The starting design is a 73-residue minibinder set against a Nudix hydrolase domain-containing protein from Streptomyces.

Target sequence: MHKDVQEPPRREVGASALILNDAGDVLLVEARGEDEMILPGGSAMQNEPPHMAMTRKVRDLTGLEVTPARLLVIDVYPGNLHGDEWESVNFVFYCGTVNFNDPHMTDAKIDHLWAERSKLTGHTLRDQYRRIRQSLLILEQGNPIQYMLHGHRVDVRVDGAERPIS

Starting binder sequence: GIAKVTIFYKDGSIVIKYGDVEVNDKEIIVKVNGLIPIFRPDDKEEQKETLIDNLPVLLGVSNDGVKEVIVEQ

Modelled complex:
């Protein structure tokens, strides 16, 4: 085998849930070791499809049993070439509205909150906010799955095409 | 068209790349390897963020520690 064959790079596969309440607020959970809030979810294990990783992590973090109704966005995070941040591919699934009458969510082992849409920027860092905002727009407008690069929506055309291929 | 892209890193280093990049009021259009990723930032602040977050990677250089990206068309 030629020595110029590149070894495939490792990438983390992340999967998270967009869960709303009756008021349209977004369920957020505390990121591990941080003051910032994120969508509930986490990394897929080897051979674990993203929708199963999301369901497992949501249950572990919140106690909620959710069903992925549809995939909203795929967001590629480039990572840090010289640091310890991993490159990742992140899936956001819409999981419906939770008619949740228990304000404690008593079995959750992690802090959580229901964030009003207008206050998302106050709870989330820039990349997480953009991912959540785009997910909400796709859901509300009935748009196709949105490809994103580093939290920015992107459409890719073949050179010479008049509009993106979706 | 071919634009001069100057990438300023937080450590003070500077990288200059030339690429087929167009930036206008509505879009950032990058032609690379026969494909055209098109970004549509909502405002000038998101436009600036998109250039910082994505243009270096698309041009084949590090996006780590980028302070500013300037496109001269």
């Amino acid at each position: 085998m030629h020595k110029d064959v590149q070894e495939p790079p490792r990438r983390e596969v992340g999967a998270s849930a967009l869960i709303l309440n009756d008021a349209g607020d977004v369920l957020l959970v505390e990121a591990r070791g941080e003051d910032e809030m994120i969508l509930p979810g986490g990394s897929a294990m080897q051979n674990e499809p993203p929708h199963m990783a999301m369901t497992r992590k949501v249950r572990d973090l919140t106690g909620l049993e959710v069903t992925p109704a549809r995939l909203l966005v795929i967001d590629v995070y480039p990572g840090n070439l010289h640091g310890d941040e991993w490159e990742s591919v992140n899936f956001v699934f819409y999981c419906g509205t939770v008619n949740f009458n228990d304000p404690h969510m008593t079995d959750a082992k992690i802090d959580h909150l229901w964030a009003e849409r207008s206050k998302l920027t106050g709870h989330t860092l820039r990349d997480q906010y953009r991912r959540i905002r785009q997910s909400l727009l796709i859901l509300e407008q009935g748009n196709p799955i949105q490809y994103m690069l580093h939290g920015h929506r992107v459409d890719v055309r073949v050179d010479g095409a008049e509009r993106p291929i979706s | 068209g071919i634009a001069k892209v100057t990438i300023f890193y937080k450590d003070g280093s500077i990288v200059i790349k030339y690429g087929d990049v167009e930036v206008n009021d509505k879009e950032i259009i990058v032609k690379v390897n026969g494909l055209i990723p098109i970004f549509r930032p909502d405002d000038k602040e998101e436009q600036k963020e998109t250039l910082i977050d994505n243009l270096p990677v698309l041009l084949g250089v590090s996006n780590d520690g980028v302070k500013e990206v300037i496109v001269e068309q």

All structures and effects described here come from a structural model, so they are plausible predictions that no experiment has checked.

The binder's fourth strand runs alongside a target strand, with binder Gly34, Ile36 and Ile38 forming backbone hydrogen bonds to target Asp159, Arg157 and Asp155. On the binder's first helix, Glu49 and Asp53 form salt bridges with the target's Arg126 and Arg130, while Thr50 and Asp53 hydrogen-bond to its His152. In the binder's loops, Asp42 pairs with target Arg133 and Arg153, and Asp64 reaches target Asn80.

Each mutant is built from and compared with the reference, the best design up to that point. Replacements are always in the binder, and every residue numbered above 73 belongs to the target.

## Loop position 64

What does Asp64Thr do to the starting design? Predicted affinity stays about level. Asp64 lies against the target's Asn80 and hydrogen-bonds to it, whereas threonine only grazes it. That hydrogen bond therefore seems dispensable, at least with another small polar residue in place. The starting design remains the reference.

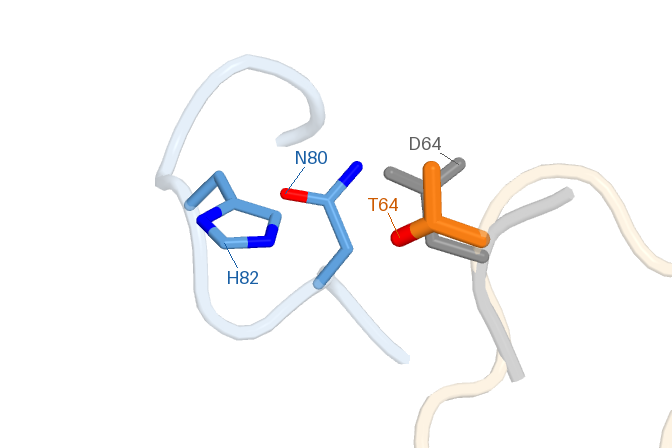
Asp64Thr near target Asn80 and His82, with the old side chain in gray, the new one in orange and target residues in blue. These views use one predicted model apiece and draw its polar contacts as dashes; some don't hold up in repeat predictions, and the text doesn't count them.

## Just before the strand

How does Gly34Leu fare, in the loop leading into the fourth strand? It is predicted to diminish binding and is not kept. The backbone hydrogen bond to target Asp159 survives, and binder Lys31 gains a salt bridge to the same residue, but binder Leu35 loses contact with target Val158. Leucine's side chain finds no partner of its own. Glycine may allow a backbone shape that seats the neighboring strand better.

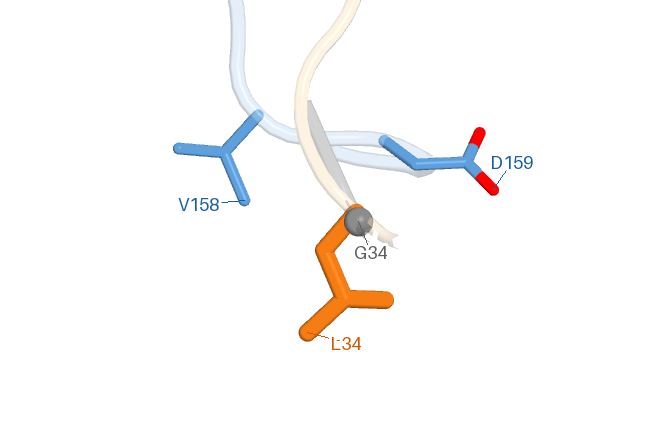
Gly34Leu beside target Val158 and Asp159.

## A hydroxyl on the ring

Does Phe39Tyr, on the fourth strand, make a difference? Binding is expected to be much the same. Phenylalanine rests against the target's Leu149, His152 and Val154; tyrosine keeps the last two, and its hydroxyl gains no hydrogen bond. Elsewhere, binder Val57 meets target Pro78. Either ring seems to serve in this setting, and the reference keeps phenylalanine.

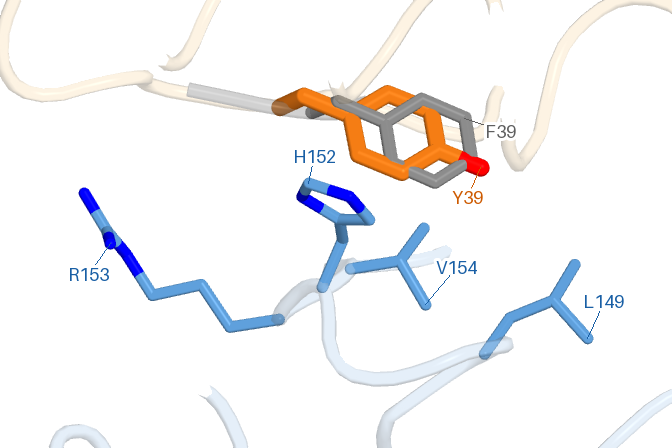
Phe39Tyr among target Leu149, His152, Arg153 and Val154.

## Neighbors on the helix

What happens when Ile52Lys and Asp53Glu are made together? The pair is expected to reduce affinity and is set aside. Neither residue at position 52 holds a steady contact with the target. Glu53 retains the salt bridge to Arg130 and the hydrogen bond to His152, but gives up aspartate's salt bridge to Arg126, backbone hydrogen bond to His150 and snug fit against His152. New contacts from binder Glu45, Glu46 and Asp64 evidently do not compensate. This mutant alone cannot show which replacement is responsible.

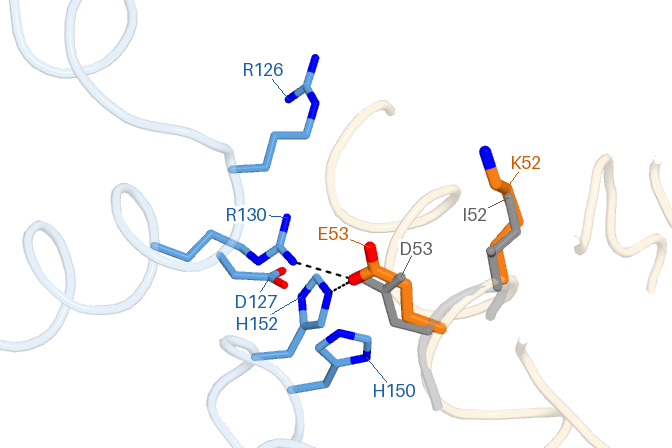
Ile52Lys and Asp53Glu with target Arg126, Asp127, Arg130, His150 and His152.

## Two asparagines

How does the design respond to Pro37Asn in the strand together with Asp42Asn in the following loop? Predicted affinity rises, and this mutant becomes the reference. Position 37 only brushes the target before and after. Asn42 surrenders aspartate's salt bridges to target Arg133 and Arg153, but binder Glu46 now pairs with Arg133, and binder Ser62 settles against target Leu81.

Removing a proline restores a backbone amide hydrogen and may relax the strand, while neutralizing position 42 may leave Arg133 free for Glu46. Either could contribute, since the replacements arrive together.

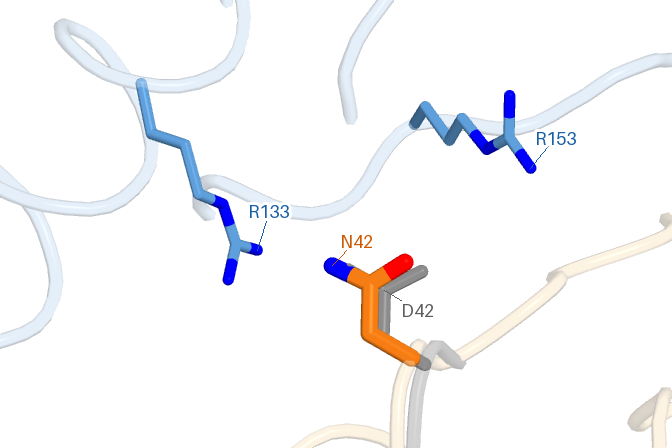
Asp42Asn beside target Arg133 and Arg153.

## Helix position 46

What follows from Glu46His in the new reference? It is expected to hurt binding, so Glu46 stays. Glutamate forms a salt bridge with the target's Arg133, while histidine makes no lasting contact. A shorter, mostly neutral side chain is a poor partner for arginine, and the lost charge pair is the likely cause.

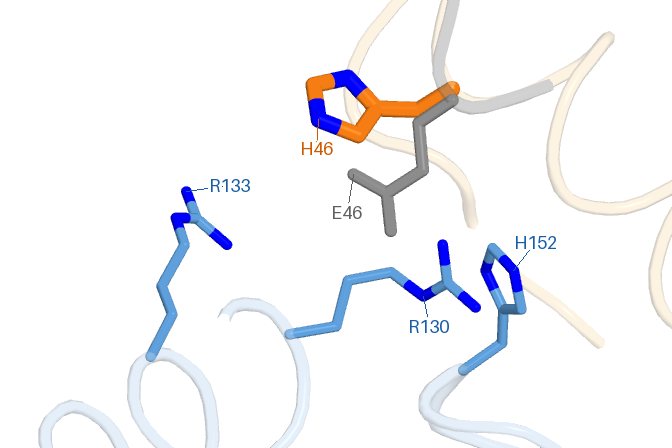
Glu46His near target Arg130, Arg133 and His152.

## A longer acid

What does Asp53Glu do by itself in this reference? Predicted binding hardly moves. Glutamate again keeps its links to target Arg130 and His152 while losing the salt bridge to Arg126 and the backbone hydrogen bond to His150. It also moves clear of the like-charged target Asp127, and binder Glu46 picks up Arg126. The gains and losses appear to cancel, and Asp53 remains.

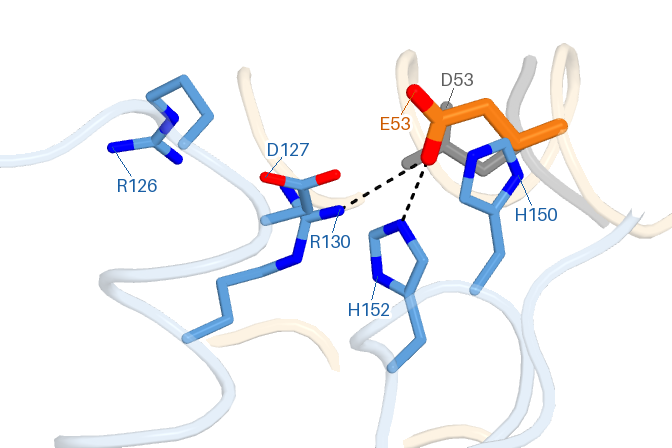
Asp53Glu with target Arg126, Asp127, Arg130, His150 and His152.

## Helix position 54

What is the effect of trimming a helix side chain with Asn54Ala? It is predicted to boost binding and is carried forward. Asparagine hydrogen-bonds to the backbone of target Leu149; alanine cannot, but still touches that leucine. Binder Leu58 now also contacts Leu149, and binder Val57 contacts target Pro78. Meanwhile, binder Asp53 loses both its Arg126 salt bridge and its unfavorable closeness to Asp127.

Alanine is small and favors helices, so it plausibly lets the helix settle onto this nonpolar patch, a fit worth more than the hydrogen bond.

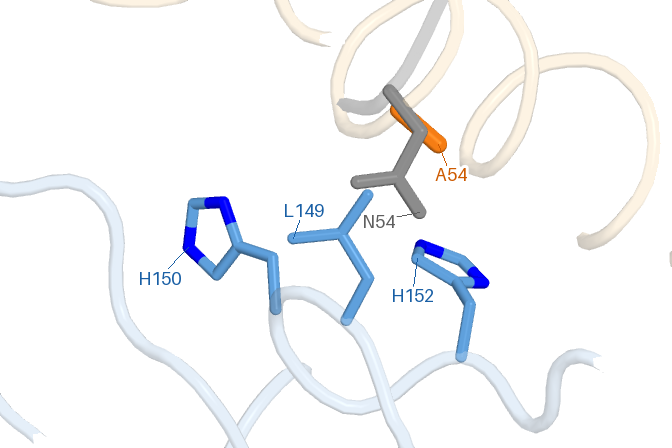
Asn54Ala beside target Leu149, His150 and His152.

## A smaller branched residue

Does the strand replacement Ile36Val matter? No appreciable change in affinity is predicted. Valine preserves the backbone hydrogen bond to target Arg157 and the contacts with Arg157 and Asp159. Both residues are beta-branched and suit a strand, and isoleucine's extra carbon seems to add little here. The reference is unchanged.

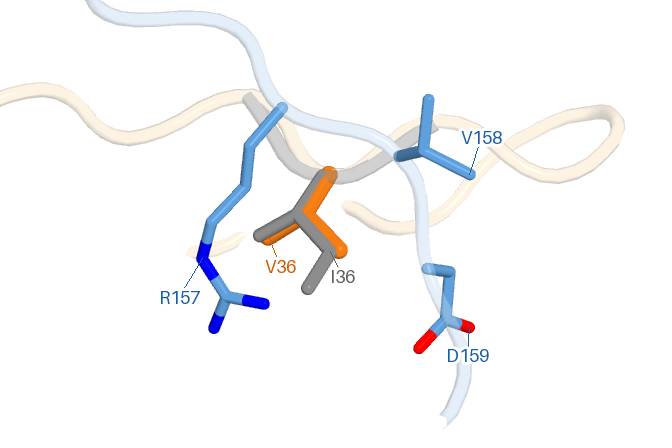
Ile36Val alongside target Arg157, Val158 and Asp159.

## Strand position 35

How does the larger side chain of Leu35Tyr fare? It is expected neither to help nor to hurt binding. Tyrosine covers the target's Val156 and Val158 just as leucine does. These valines seem to accept either an aliphatic or an aromatic partner without rewarding extra size, and Leu35 is retained.

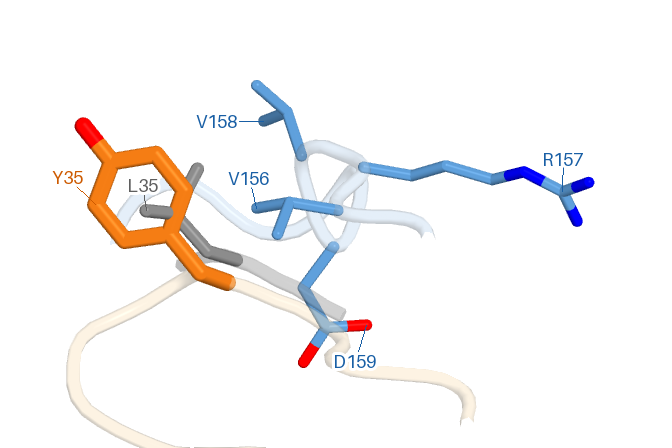
Leu35Tyr with target Val156, Arg157, Val158 and Asp159.

## Position 53 beside alanine

What does Asp53Glu do now that the reference carries Ala54? It is expected to enhance affinity, and the mutant becomes the reference. Glutamate keeps the salt bridge to target Arg130, the contact with His150 and the hydrogen bond to His152, though it no longer lies snugly against His152. Binder Glu45 and Glu46 both gain salt bridges to Arg126, and binder Glu49 leans against it.

In this reference, Asp53 has already lost its Arg126 salt bridge and its backbone hydrogen bond to His150. The longer acid thus has less to give up, which may explain why the same replacement comes out differently.

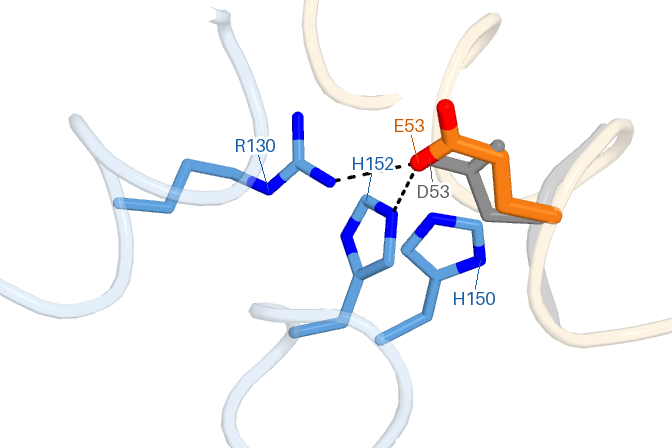
Asp53Glu with target Arg130, His150 and His152.

## An acid on the strand

What comes of Ile36Glu? Predicted affinity holds steady, so the replacement is not adopted. The backbone hydrogen bond to target Arg157 persists, and glutamate adds a salt bridge to that arginine. However, it also sits close to the target's negative Asp159, which binder Lys31 now engages. Attraction and repulsion probably offset each other at this site of mixed charge.

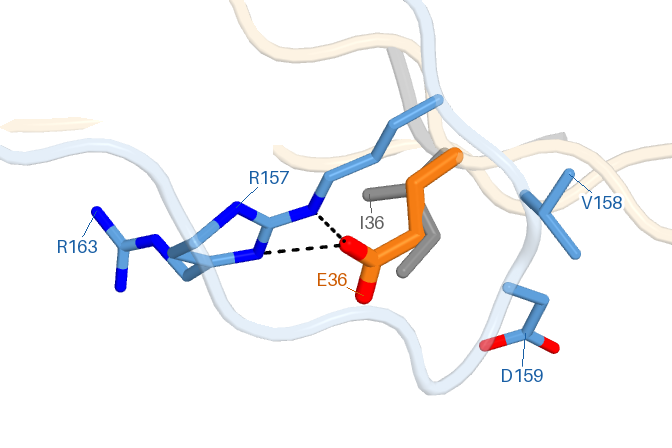
Ile36Glu near target Arg157, Val158, Asp159 and Arg163.

## An acid in the loop

How does Asn42Glu turn out? Predicted affinity falls sharply, and Asn42 stays. Asparagine only skims the target's Arg133 and Arg153. Glutamate presses against Arg133 without forming a salt bridge, while binder Glu45 loses its salt bridge to Arg126 and binder Glu49 no longer rests on that arginine. The longer side chain may disturb how the nearby helix sits, although these contact changes do not fully explain so large a drop.

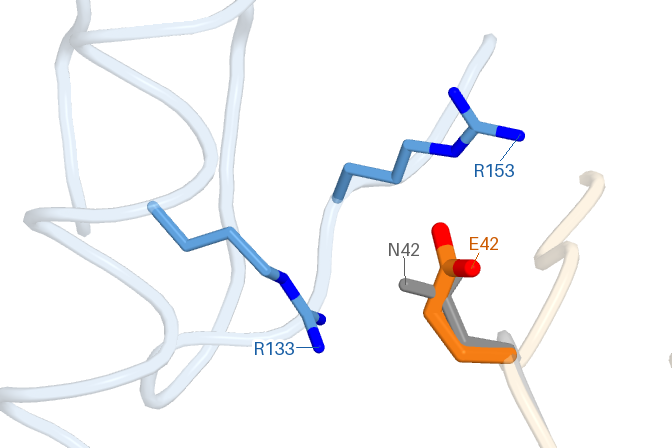
Asn42Glu beside target Arg133 and Arg153.

## A nonpolar residue at 64

What does Asp64Leu do? It is predicted to diminish binding and is dropped. In this reference, aspartate touches target Asn80 and hydrogen-bonds to the backbone of target Leu81. Leucine keeps only the Asn80 contact. Since threonine was tolerated in the starting design, this site seems to prefer a small polar side chain to a larger greasy one.

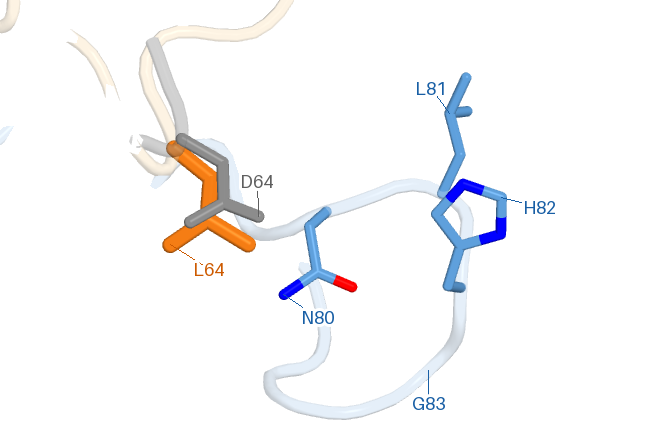
Asp64Leu with target Asn80, Leu81, His82 and Gly83.

## A large ring on the strand

What is the result of Ile38Trp? Binding is predicted to stay about as it is. Tryptophan keeps the backbone hydrogen bond to target Asp155 and spreads beyond Arg157 to touch Asp155, Arg163 and Pro164. At the same time, binder Glu45 and Glu49 lose contacts with Arg126, and binder Arg40 nears the like-charged target Arg153. The wider footprint brings no apparent net benefit, so Ile38 remains.

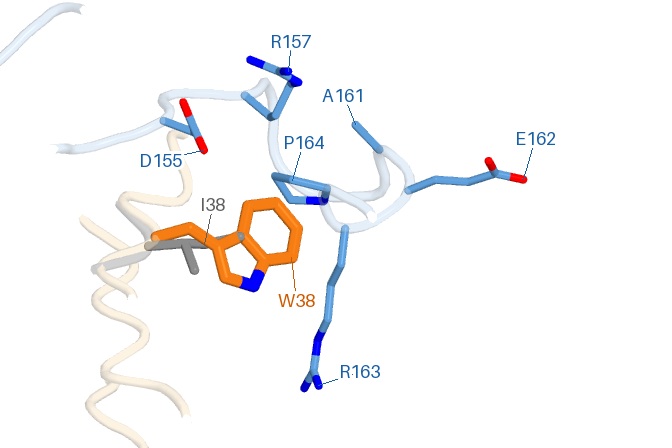
Ile38Trp with target Asp155, Arg157, Ala161, Glu162, Arg163 and Pro164.

## A base in the loop

How does Asn42Arg compare with the reference? It is expected to hurt binding and is not retained. Arginine gains a hydrogen bond to target Tyr129 but lies against the positive Arg133, and binder Glu45 and Glu46 both lose their salt bridges to Arg126. Charge repulsion may contribute, yet glutamate also fares badly here, which suggests that length is a problem with either charge.

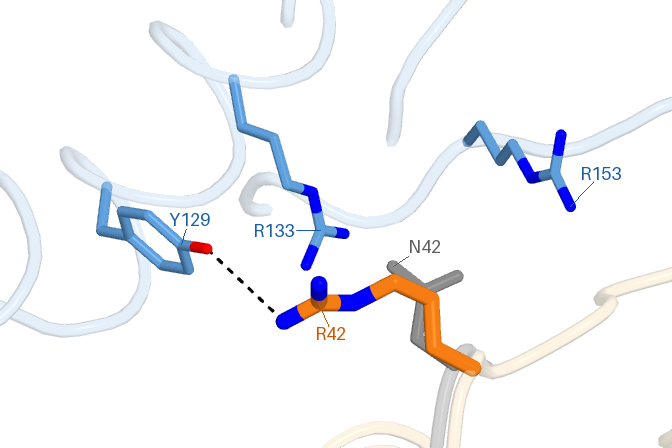
Asn42Arg near target Tyr129, Arg133 and Arg153.

## Two strand replacements

What happens when Ile36Val and Phe39Tyr are combined? Predicted affinity falls, and the reference stands. Valine keeps isoleucine's contacts with target Arg157 and Asp159, and tyrosine keeps phenylalanine's with His152 and Val154, so the contacts offer no explanation. Each replacement was neutral alone in an earlier reference, but that tolerance need not survive combination or a changed background.

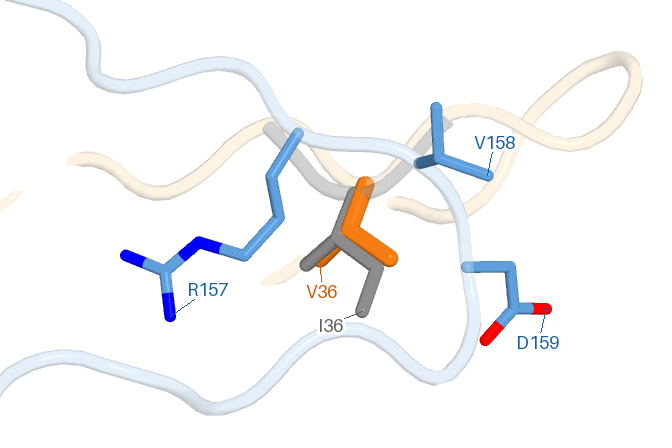
Ile36Val alongside target Arg157, Val158 and Asp159.

## Helix positions 45 and 53

What do Glu45Ile and Glu53Asp do together? They leave predicted binding roughly unchanged and are not carried forward. Isoleucine forfeits the salt bridge to target Arg126 and scarcely reaches it. Aspartate keeps the links to Arg130, His150 and His152 and fits against His152 more fully. Binder Glu46 and Glu49 may be enough to satisfy Arg126, though the separate effects of the two replacements are unknown.

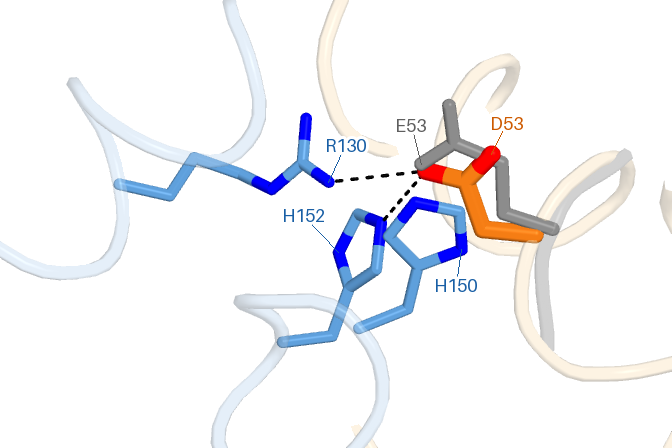
Glu53Asp with target Arg130, His150 and His152.

## What this target wants

The best design overall carries Pro37Asn, Asp42Asn, Asp53Glu and Asn54Ala. It is predicted to bind far better than the starting design, and its interface is modelled with confidence.

Final binder sequence: GIAKVTIFYKDGSIVIKYGDVEVNDKEIIVKVNGLINIFRPNDKEEQKETLIEALPVLLGVSNDGVKEVIVEQ

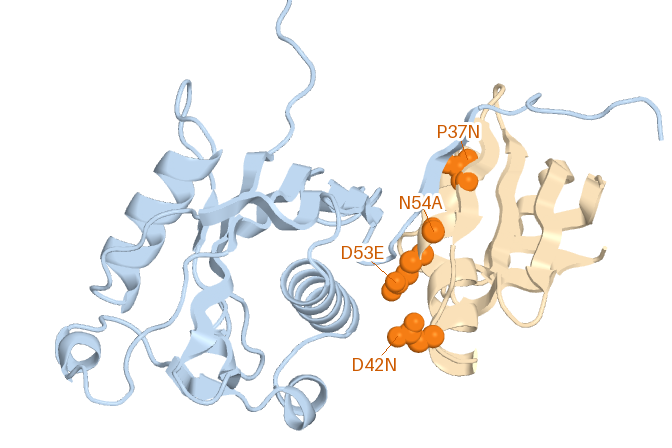
The final complex, with the target in pale blue, the binder in pale orange and side chains that differ from the start as orange spheres.

The predictions favor a binder strand paired through its backbone with the target's Asp155, Arg157 and Asp159. They support glycine at binder position 34 and hydrophobic side chains at 35 and 39, facing target Val156, His152 and Val154. Extra bulk at 35 or 38, or an acid at 36, earns nothing.

On the helix, they favor an acidic face toward the target's Arg126, Arg130 and Arg133. Binder Glu46 has the clearest support, alongside Glu49 and an acid at 53, while Glu45 may be more expendable. Binder Thr50 and Glu53 hydrogen-bond to target His152. Alanine is preferred at 54, where it accompanies both the benefit of Glu53 and the contacts of binder Val57 and Leu58 with target Pro78 and Leu149.

In the loops, the predictions favor a short, neutral residue at 42, supported as Asn42 together with Asn37, and a small polar residue at 64. They argue against long charged side chains at 42, leucine at 34 or 64, histidine at 46, and the pairings of Lys52 with Glu53 and Val36 with Tyr39.